Mutating a helical minibinder against an Emticicia TRASH domain-containing protein

Target sequence: MLLAGQAAALQQTPTAQQAQPEEAQKDPVCGMKVKKDAKFRSVHREKEHLFCSKSCKERFDSNPEKYVKK

Starting minibinder, 79 residues: SSFIDKLEELAKKVEEIDGELAEKFRQLVELLKNGMPLDIAAGKFRDFREEAAGKNADLAKIFQDAVDIVEEAMEEESS

A model of the two together, with the target as the first chain:
Amino acid sequence: MLLAGQAAALQQTPTAQQAQPEEAQKDPVCGMKVKKDAKFRSVHREKEHLFCSKSCKERFDSNPEKYVKK
Amino acid sequence: SSFIDKLEELAKKVEEIDGELAEKFRQLVELLKNGMPLDIAAGKFRDFREEAAGKNADLAKIFQDAVDIVEEAMEEESS
């Protein structure tokens, strides 16, 4: 079984996701923009989220559902 | 409570010193106006204060003032 599940070739717009691969550049807790080299990170639902600060990461880790779009 | 007005004045001062931190400051003020929890904002201003201290002492003071303003507003909102 290959990793054939990549619809990336025609992946202009996945139904559930509007943003391009750069969506990880916004802190889900505070909504602030973050740089790609942010030092505070967490993985939830197989997606890496970046945080602009330690406090935002801790809040997210405590209740990720609260800060994720549904 | 008009703490947002105080924060907006501080944002102008940050803009005069450092554009990168000014954008972060303005984003925080915008989020506060749209309902960001104050405790989150206080933590953010404290983190940016540490970043500012590495750049410019005047910036660090401005961010400290922002922290003080937000924390004071938090105490007034304790329900």
């Amino acid at each position: 079984m290959l990793l054939a599940g990549q619809a990336a070739a025609l992946q202009q717009t996945p139904t559930a996701q509007q943003a391009q691969p750069e969506e990880a550049q916004k802190d889900p807790v505070c909504g602030m923009k973050v740089k790609k080299d942010a030092k505070f990170r967490s993985v939830h639902r197989e997606k890496e989220h970046l945080f602009c600060s330690k406090s935002c990461k801790e809040r997210f880790d405590s209740n990720p559902e609260k800060y994720v779009k549904k | 409570s008009s703490f947002i007005d105080k924060l907006e004045e501080l944002a102008k001062k940050v803009e005069e010193i450092d554009g990168e931190l000014a954008e972060k400051f303005r984003q925080l003020v915008e989020l506060l106006k749209n309902g960001m929890p104050l405790d989150i904002a206080a933590g953010k201003f404290r983190d940016f204060r540490e970043e500012a201290a590495g750049k410019n002492a005047d910036l660090a003071k401005i961010f400290q003032d922002a922290v003080d303003i937000v924390e004071e507003a938090m105490e007034e909102e304790s329900s």

The site comprised two stretches of the target: V29 to K35, including a strand bearing M32, and C52 to R59, a loop running into a helix. Binder helix 2 lay against the strand, while helix 3 reached across the cysteines to target S53 and R59. All structures and binding effects here came from computational prediction, and none was measured in a lab. Each candidate was built on the best design so far, the parent sequence.

Candidate 1. E20D/Q27L altered helix 2, where E20 formed a salt bridge with target K35, and Q27 lay against target M32 and K33, hydrogen bonding to the latter's backbone. Versus the parent sequence, this was predicted to be the weaker binder. No reliable binding pose emerged. Leucine's side chain cannot hydrogen bond and aspartate has less reach, so either mutation could have hurt.

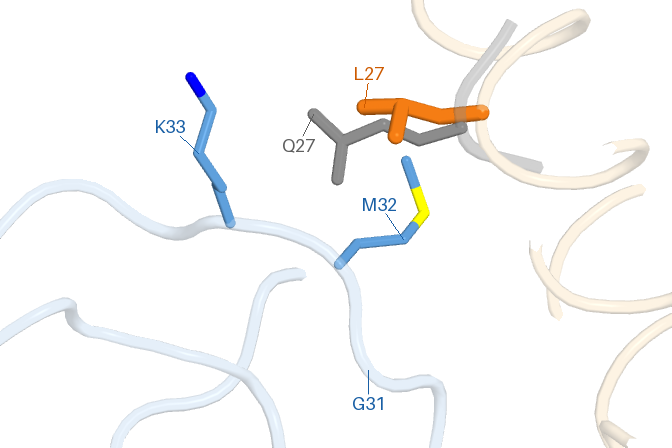
Q27L beside target G31, M32 and K33, with the old side chain gray, the new one orange and target residues blue. Each close-up shows one of several predicted models, with close polar atoms joined by dashes; a bond that most other predictions lack is treated as absent in the text.

Candidate 2. L28I/D47N changed a leucine resting on target M32 and an aspartate hydrogen bonded to target S53. Predicted engagement with the target faded, and the binder could not be placed with confidence. Both swaps look conservative, but isoleucine branches closer to the backbone and asparagine lacks the charge, which may have disturbed packing or hydrogen bonding.

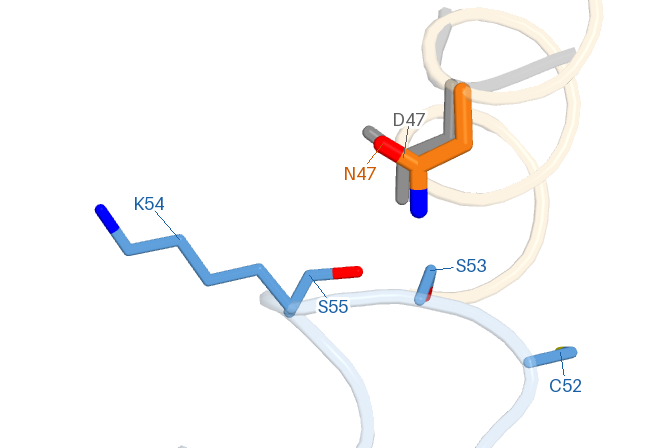
D47N overlaid on the parent's pose, near target C52, S53, K54 and S55.

Candidate 3. E9A/E15A/N34Q changed positions in helices 1 and 2 that had no lasting target contact. Its computed binding was judged about equivalent, so the parent sequence stayed. The new residues also sat clear of the target, probably explaining the indifference.

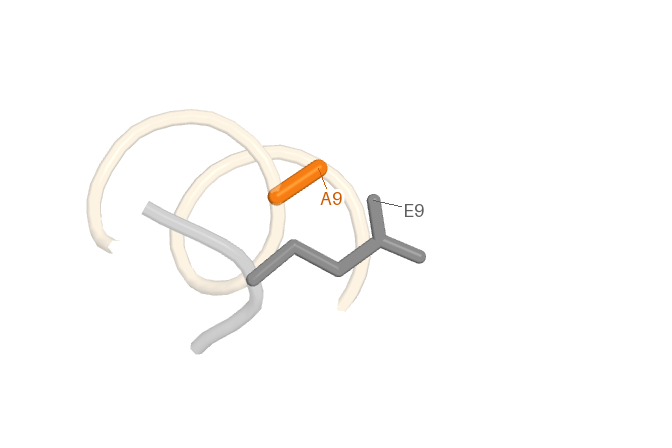
E9A, with no target residue close enough to draw.

Candidate 4. In E23A/L31V/D39E/D47N, only E23 had lacked a steady partner: L31 had covered target G31 and M32, D39 had paired with target R59, and D47 had bonded to target S53. The model rated it a weaker binder than the parent sequence and left its placement uncertain. D47N had now appeared in two losses, though never alone, and the shorter valine may also have cost packing.

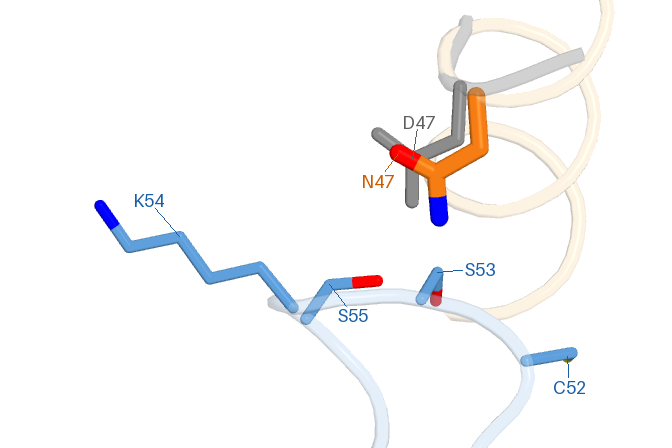
D47N superimposed on the parent's pose, with target C52 through S55.

Candidate 5. L28Q/D39P/G43N replaced the leucine on target M32, the aspartate paired with target R59, and a glycine grazing target S55. Modelled engagement declined, with no dependable pose. Plausible causes were a polar amide against methionine, a proline disturbing helix 3, or crowding where glycine had been.

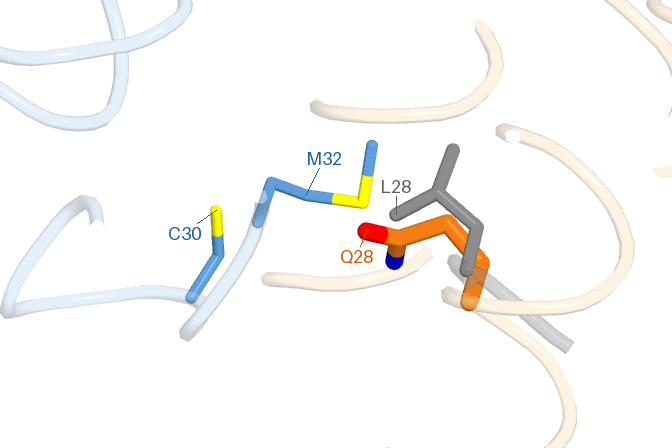
L28Q next to target C30 and M32.

Candidate 6. S2M/Q27E/M36L/A42L changed two interface residues, Q27 on target M32 and K33 and loop residue M36 on target C30, plus two without steady contacts. Its predicted binding was judged better, and it became the parent sequence. E27 kept the M32 packing and the hydrogen bond to the target's K33 backbone, while L36 still met C30. A carboxylate may accept that bond more strongly, but no single mutation could be credited.

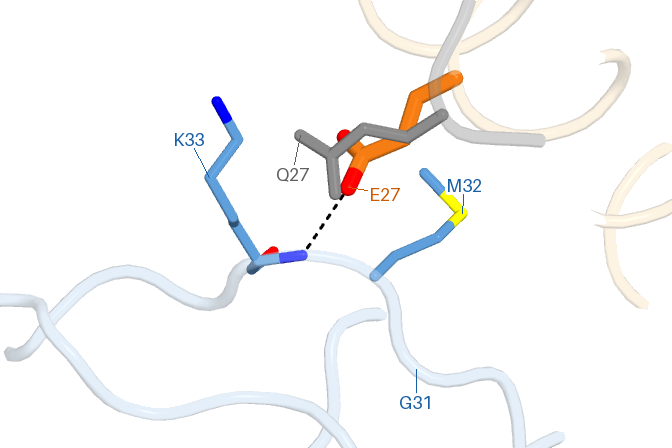
Q27E alongside target G31, M32 and K33.

Candidate 7. E27M/D39L/I40Y/K44Y replaced E27 on the target strand, D39 on target R59, I40 on target V29, C30 and R59, and K44, which lay across target C30, C52 and C56 and hydrogen bonded to S53. Versus the parent sequence, it was expected to bind far more weakly. No convincing complex formed. The tyrosines may have been too bulky, and several polar contacts were removed at once.

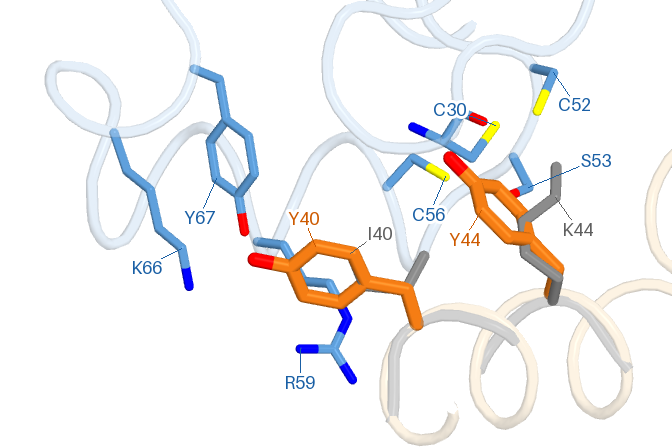
K44Y and I40Y laid onto the parent's pose, with target residues including C30, C52, C56 and R59.

Candidate 8. K44V/E76A replaced that same lysine over the target cysteines, along with a helix 4 glutamate outside the interface. Predicted engagement intensified greatly, and both mutations were carried forward. V44 packed against target C52 alone, and binder E27 gained packing on target K33. Valine probably suited this sulfur-rich patch better than a long, charged lysine, although E76A was not tested separately.

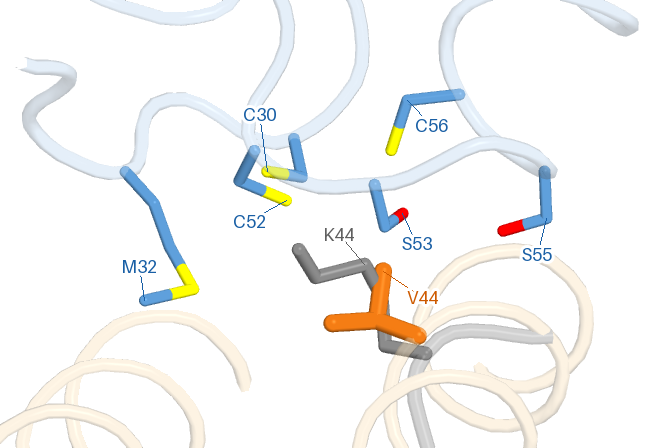
K44V among target C30, M32, C52, S53, S55 and C56.

Candidate 9. F3D/K33A/K55V changed one binder residue in each of the first three helices, none in regular contact with the target. Its modelled binding was judged about equal, and it was not kept. The replacements found no partners either.

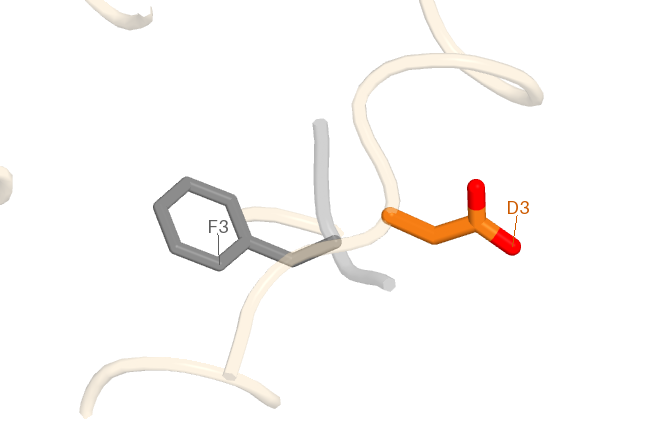
F3D, with no target residue in drawing range.

Candidate 10. L36Q/G43I/F48L altered the leucine on target C30, a glycine then making a backbone hydrogen bond to target S55, and the phenylalanine on target M32. It was predicted to be a far weaker binder than the parent sequence. Q36 bonded to the target's C30 backbone and I43 touched target S55, C56 and R59, but L48 no longer reached M32. Binder V44 shifted from target C52 to C30, while D39 and D47 lost backbone hydrogen bonds involving target R59 and K54, respectively. Added bulk at 43 and lost bulk at 48 may have tilted helix 3.

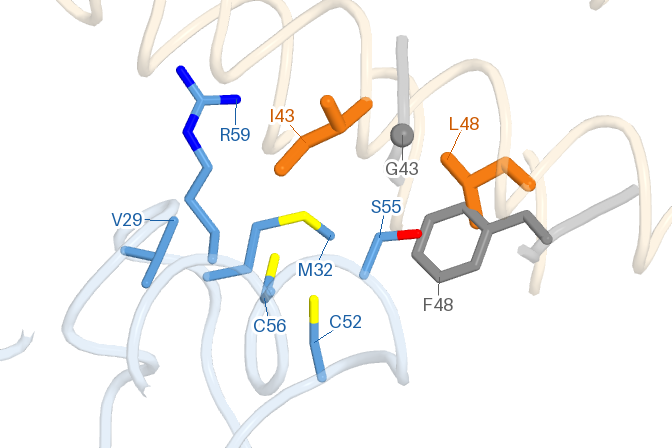
G43I and F48L with target V29, M32, C52, S55, C56 and R59.

Candidate 11. E16R/N56S/D68R changed binder positions in helix 1, a loop and helix 4, all off the interface. Computed engagement strengthened, making this the new parent sequence. None of the new residues touched the target consistently, so the contacts did not explain the gain.

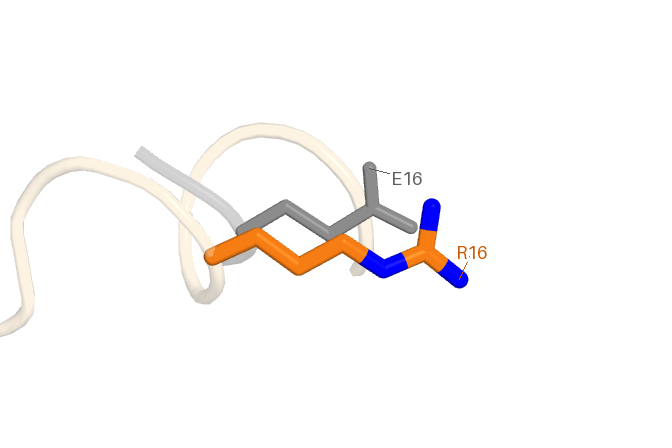
E16R, with no target residue near enough to show.

Candidate 12. N34Q/A41G changed two binder residues with no stable target partner. Its predicted binding was judged roughly equivalent, and the parent sequence was retained. Neither replacement made a steady contact, and helix 3 apparently tolerated the glycine.

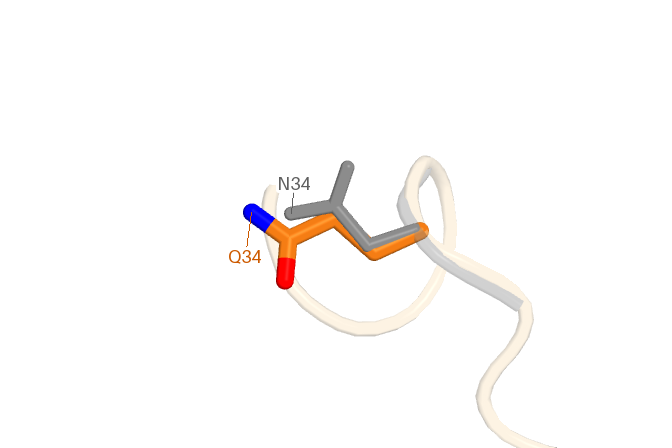
N34Q, too far from the target for any of its residues to appear.

Candidate 13. E20R/L28E/L31M/I40M changed E20, by now only brushing target K35, both helix 2 leucines on target M32, and I40 on target V29, C30 and R59. Versus the parent sequence, it was modelled as much the weaker binder, with no trustworthy pose. Placing a charge against M32 was a likely cost, though the flexible methionines may also have fitted poorly. With isoleucine and glutamine also among the losers, position 28 may depend on both leucine's shape and its hydrophobicity.

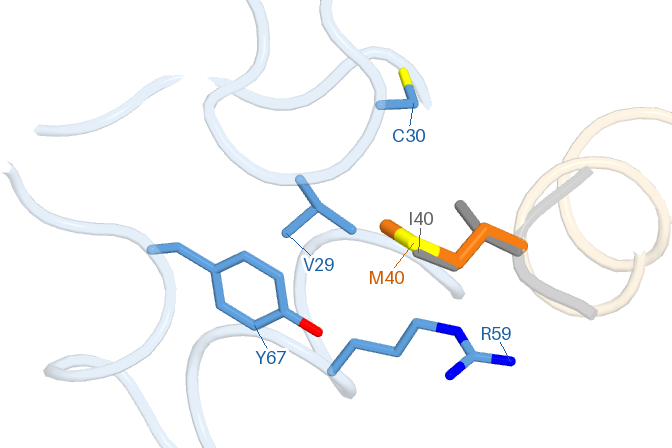
I40M overlaid on the parent's pose, near target V29, C30, R59 and Y67.

Candidate 14. E27V/D39G/V44A/F48Y altered the binder's contacts with, in order, the target strand, R59, C52 and M32. Predicted engagement fell sharply, and the binding geometry was unresolved. Valine could not replace glutamate's hydrogen bond, glycine may have loosened the helix, alanine may have been too small, and tyrosine added a hydroxyl to a nonpolar contact. Their shares of the loss could not be separated.

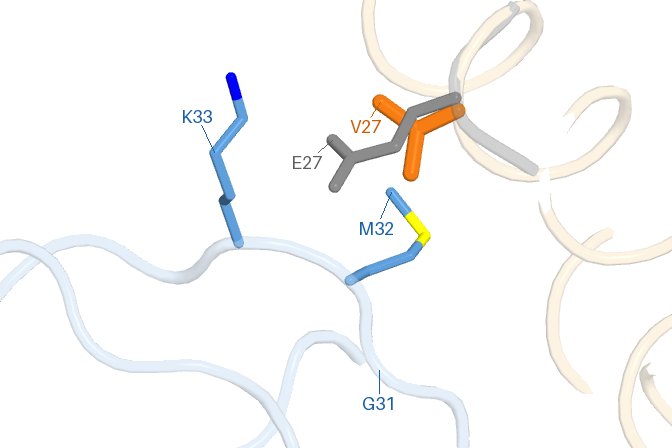
E27V set on the parent's pose, beside target G31, M32 and K33.

Candidate 15. K12E/L21K/E27Q/V44E changed two noncontacting residues, plus E27 on the target strand and V44 on target C52. Its computed binding was judged far worse. Q27 kept the bond to the target's K33 backbone. E44 bonded to target S53 but sat near target D27, and binder D47 lost its bond to the target's K54 backbone. Repulsion between E44 and target D27 was a likely cause, though L21K could also have unsettled the binder's fold.

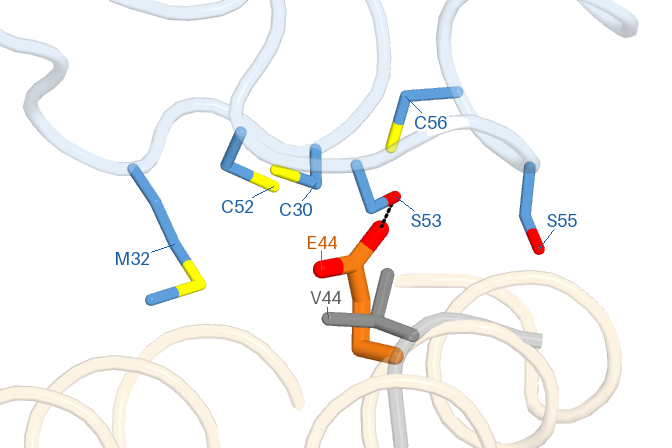
V44E among target C30, M32, C52, S53, S55 and C56.

Candidate 16. D39A/G43S replaced the aspartate that held target R59 by a salt bridge and a backbone hydrogen bond, and the glycine lightly touching target S55. It was predicted to bind about as well as the parent sequence and was not adopted. A39 kept the backbone bond, and S43 added a hydrogen bond to R59. Either the salt bridge mattered little or serine compensated for it.

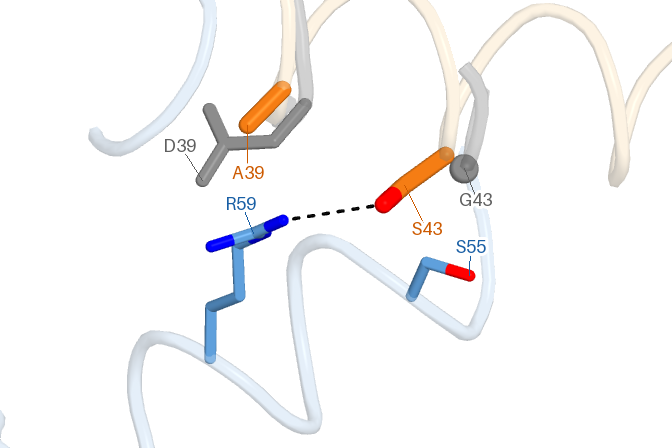
D39A and G43S with target S55 and R59.

The best design was candidate 11, carrying S2M/E16R/Q27E/M36L/A42L/K44V/N56S/D68R/E76A. It had a confidently modelled interface and was predicted to bind far better than the start.

Final sequence: SMFIDKLEELAKKVERIDGELAEKFRELVELLKNGLPLDIALGVFRDFREEAAGKSADLAKIFQDAVRIVEEAMEAESS

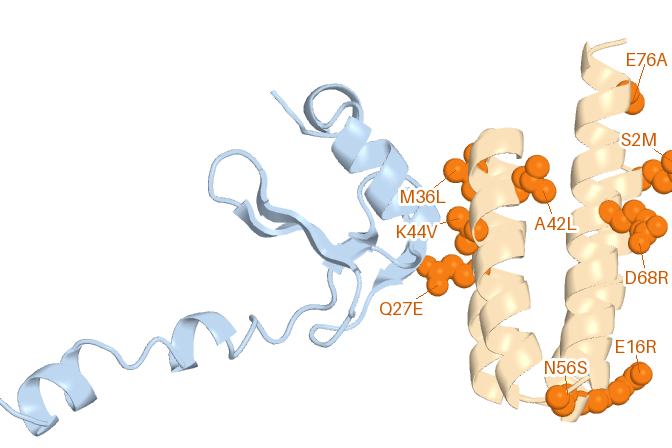
The final complex, with the target pale blue, the binder pale orange and side chains that differ from the start as orange spheres.

Overall, the predictions favored nonpolar cover for target M32, supplied by binder L28, L31 and F48 with help from K24, and for target V29, C30 and C52, supplied by binder L36, I40 and V44. The largest gain came with a compact, uncharged valine at 44. Around that patch they favored hydrogen bond acceptors: E27 for the target's K33 backbone, and D47 for target S53 and the K54 and S55 backbone. Target R59 took a polar partner, either D39 or, about equally, S43 alongside A39.

The predictions disfavored designs with charge or a large ring at binder position 44, polar residues at 28, nonpolar ones at 27, bulk at 43, asparagine at 47, or replacements for L31, I40 and F48. Every candidate combined mutations, so each of these preferences remained an inference.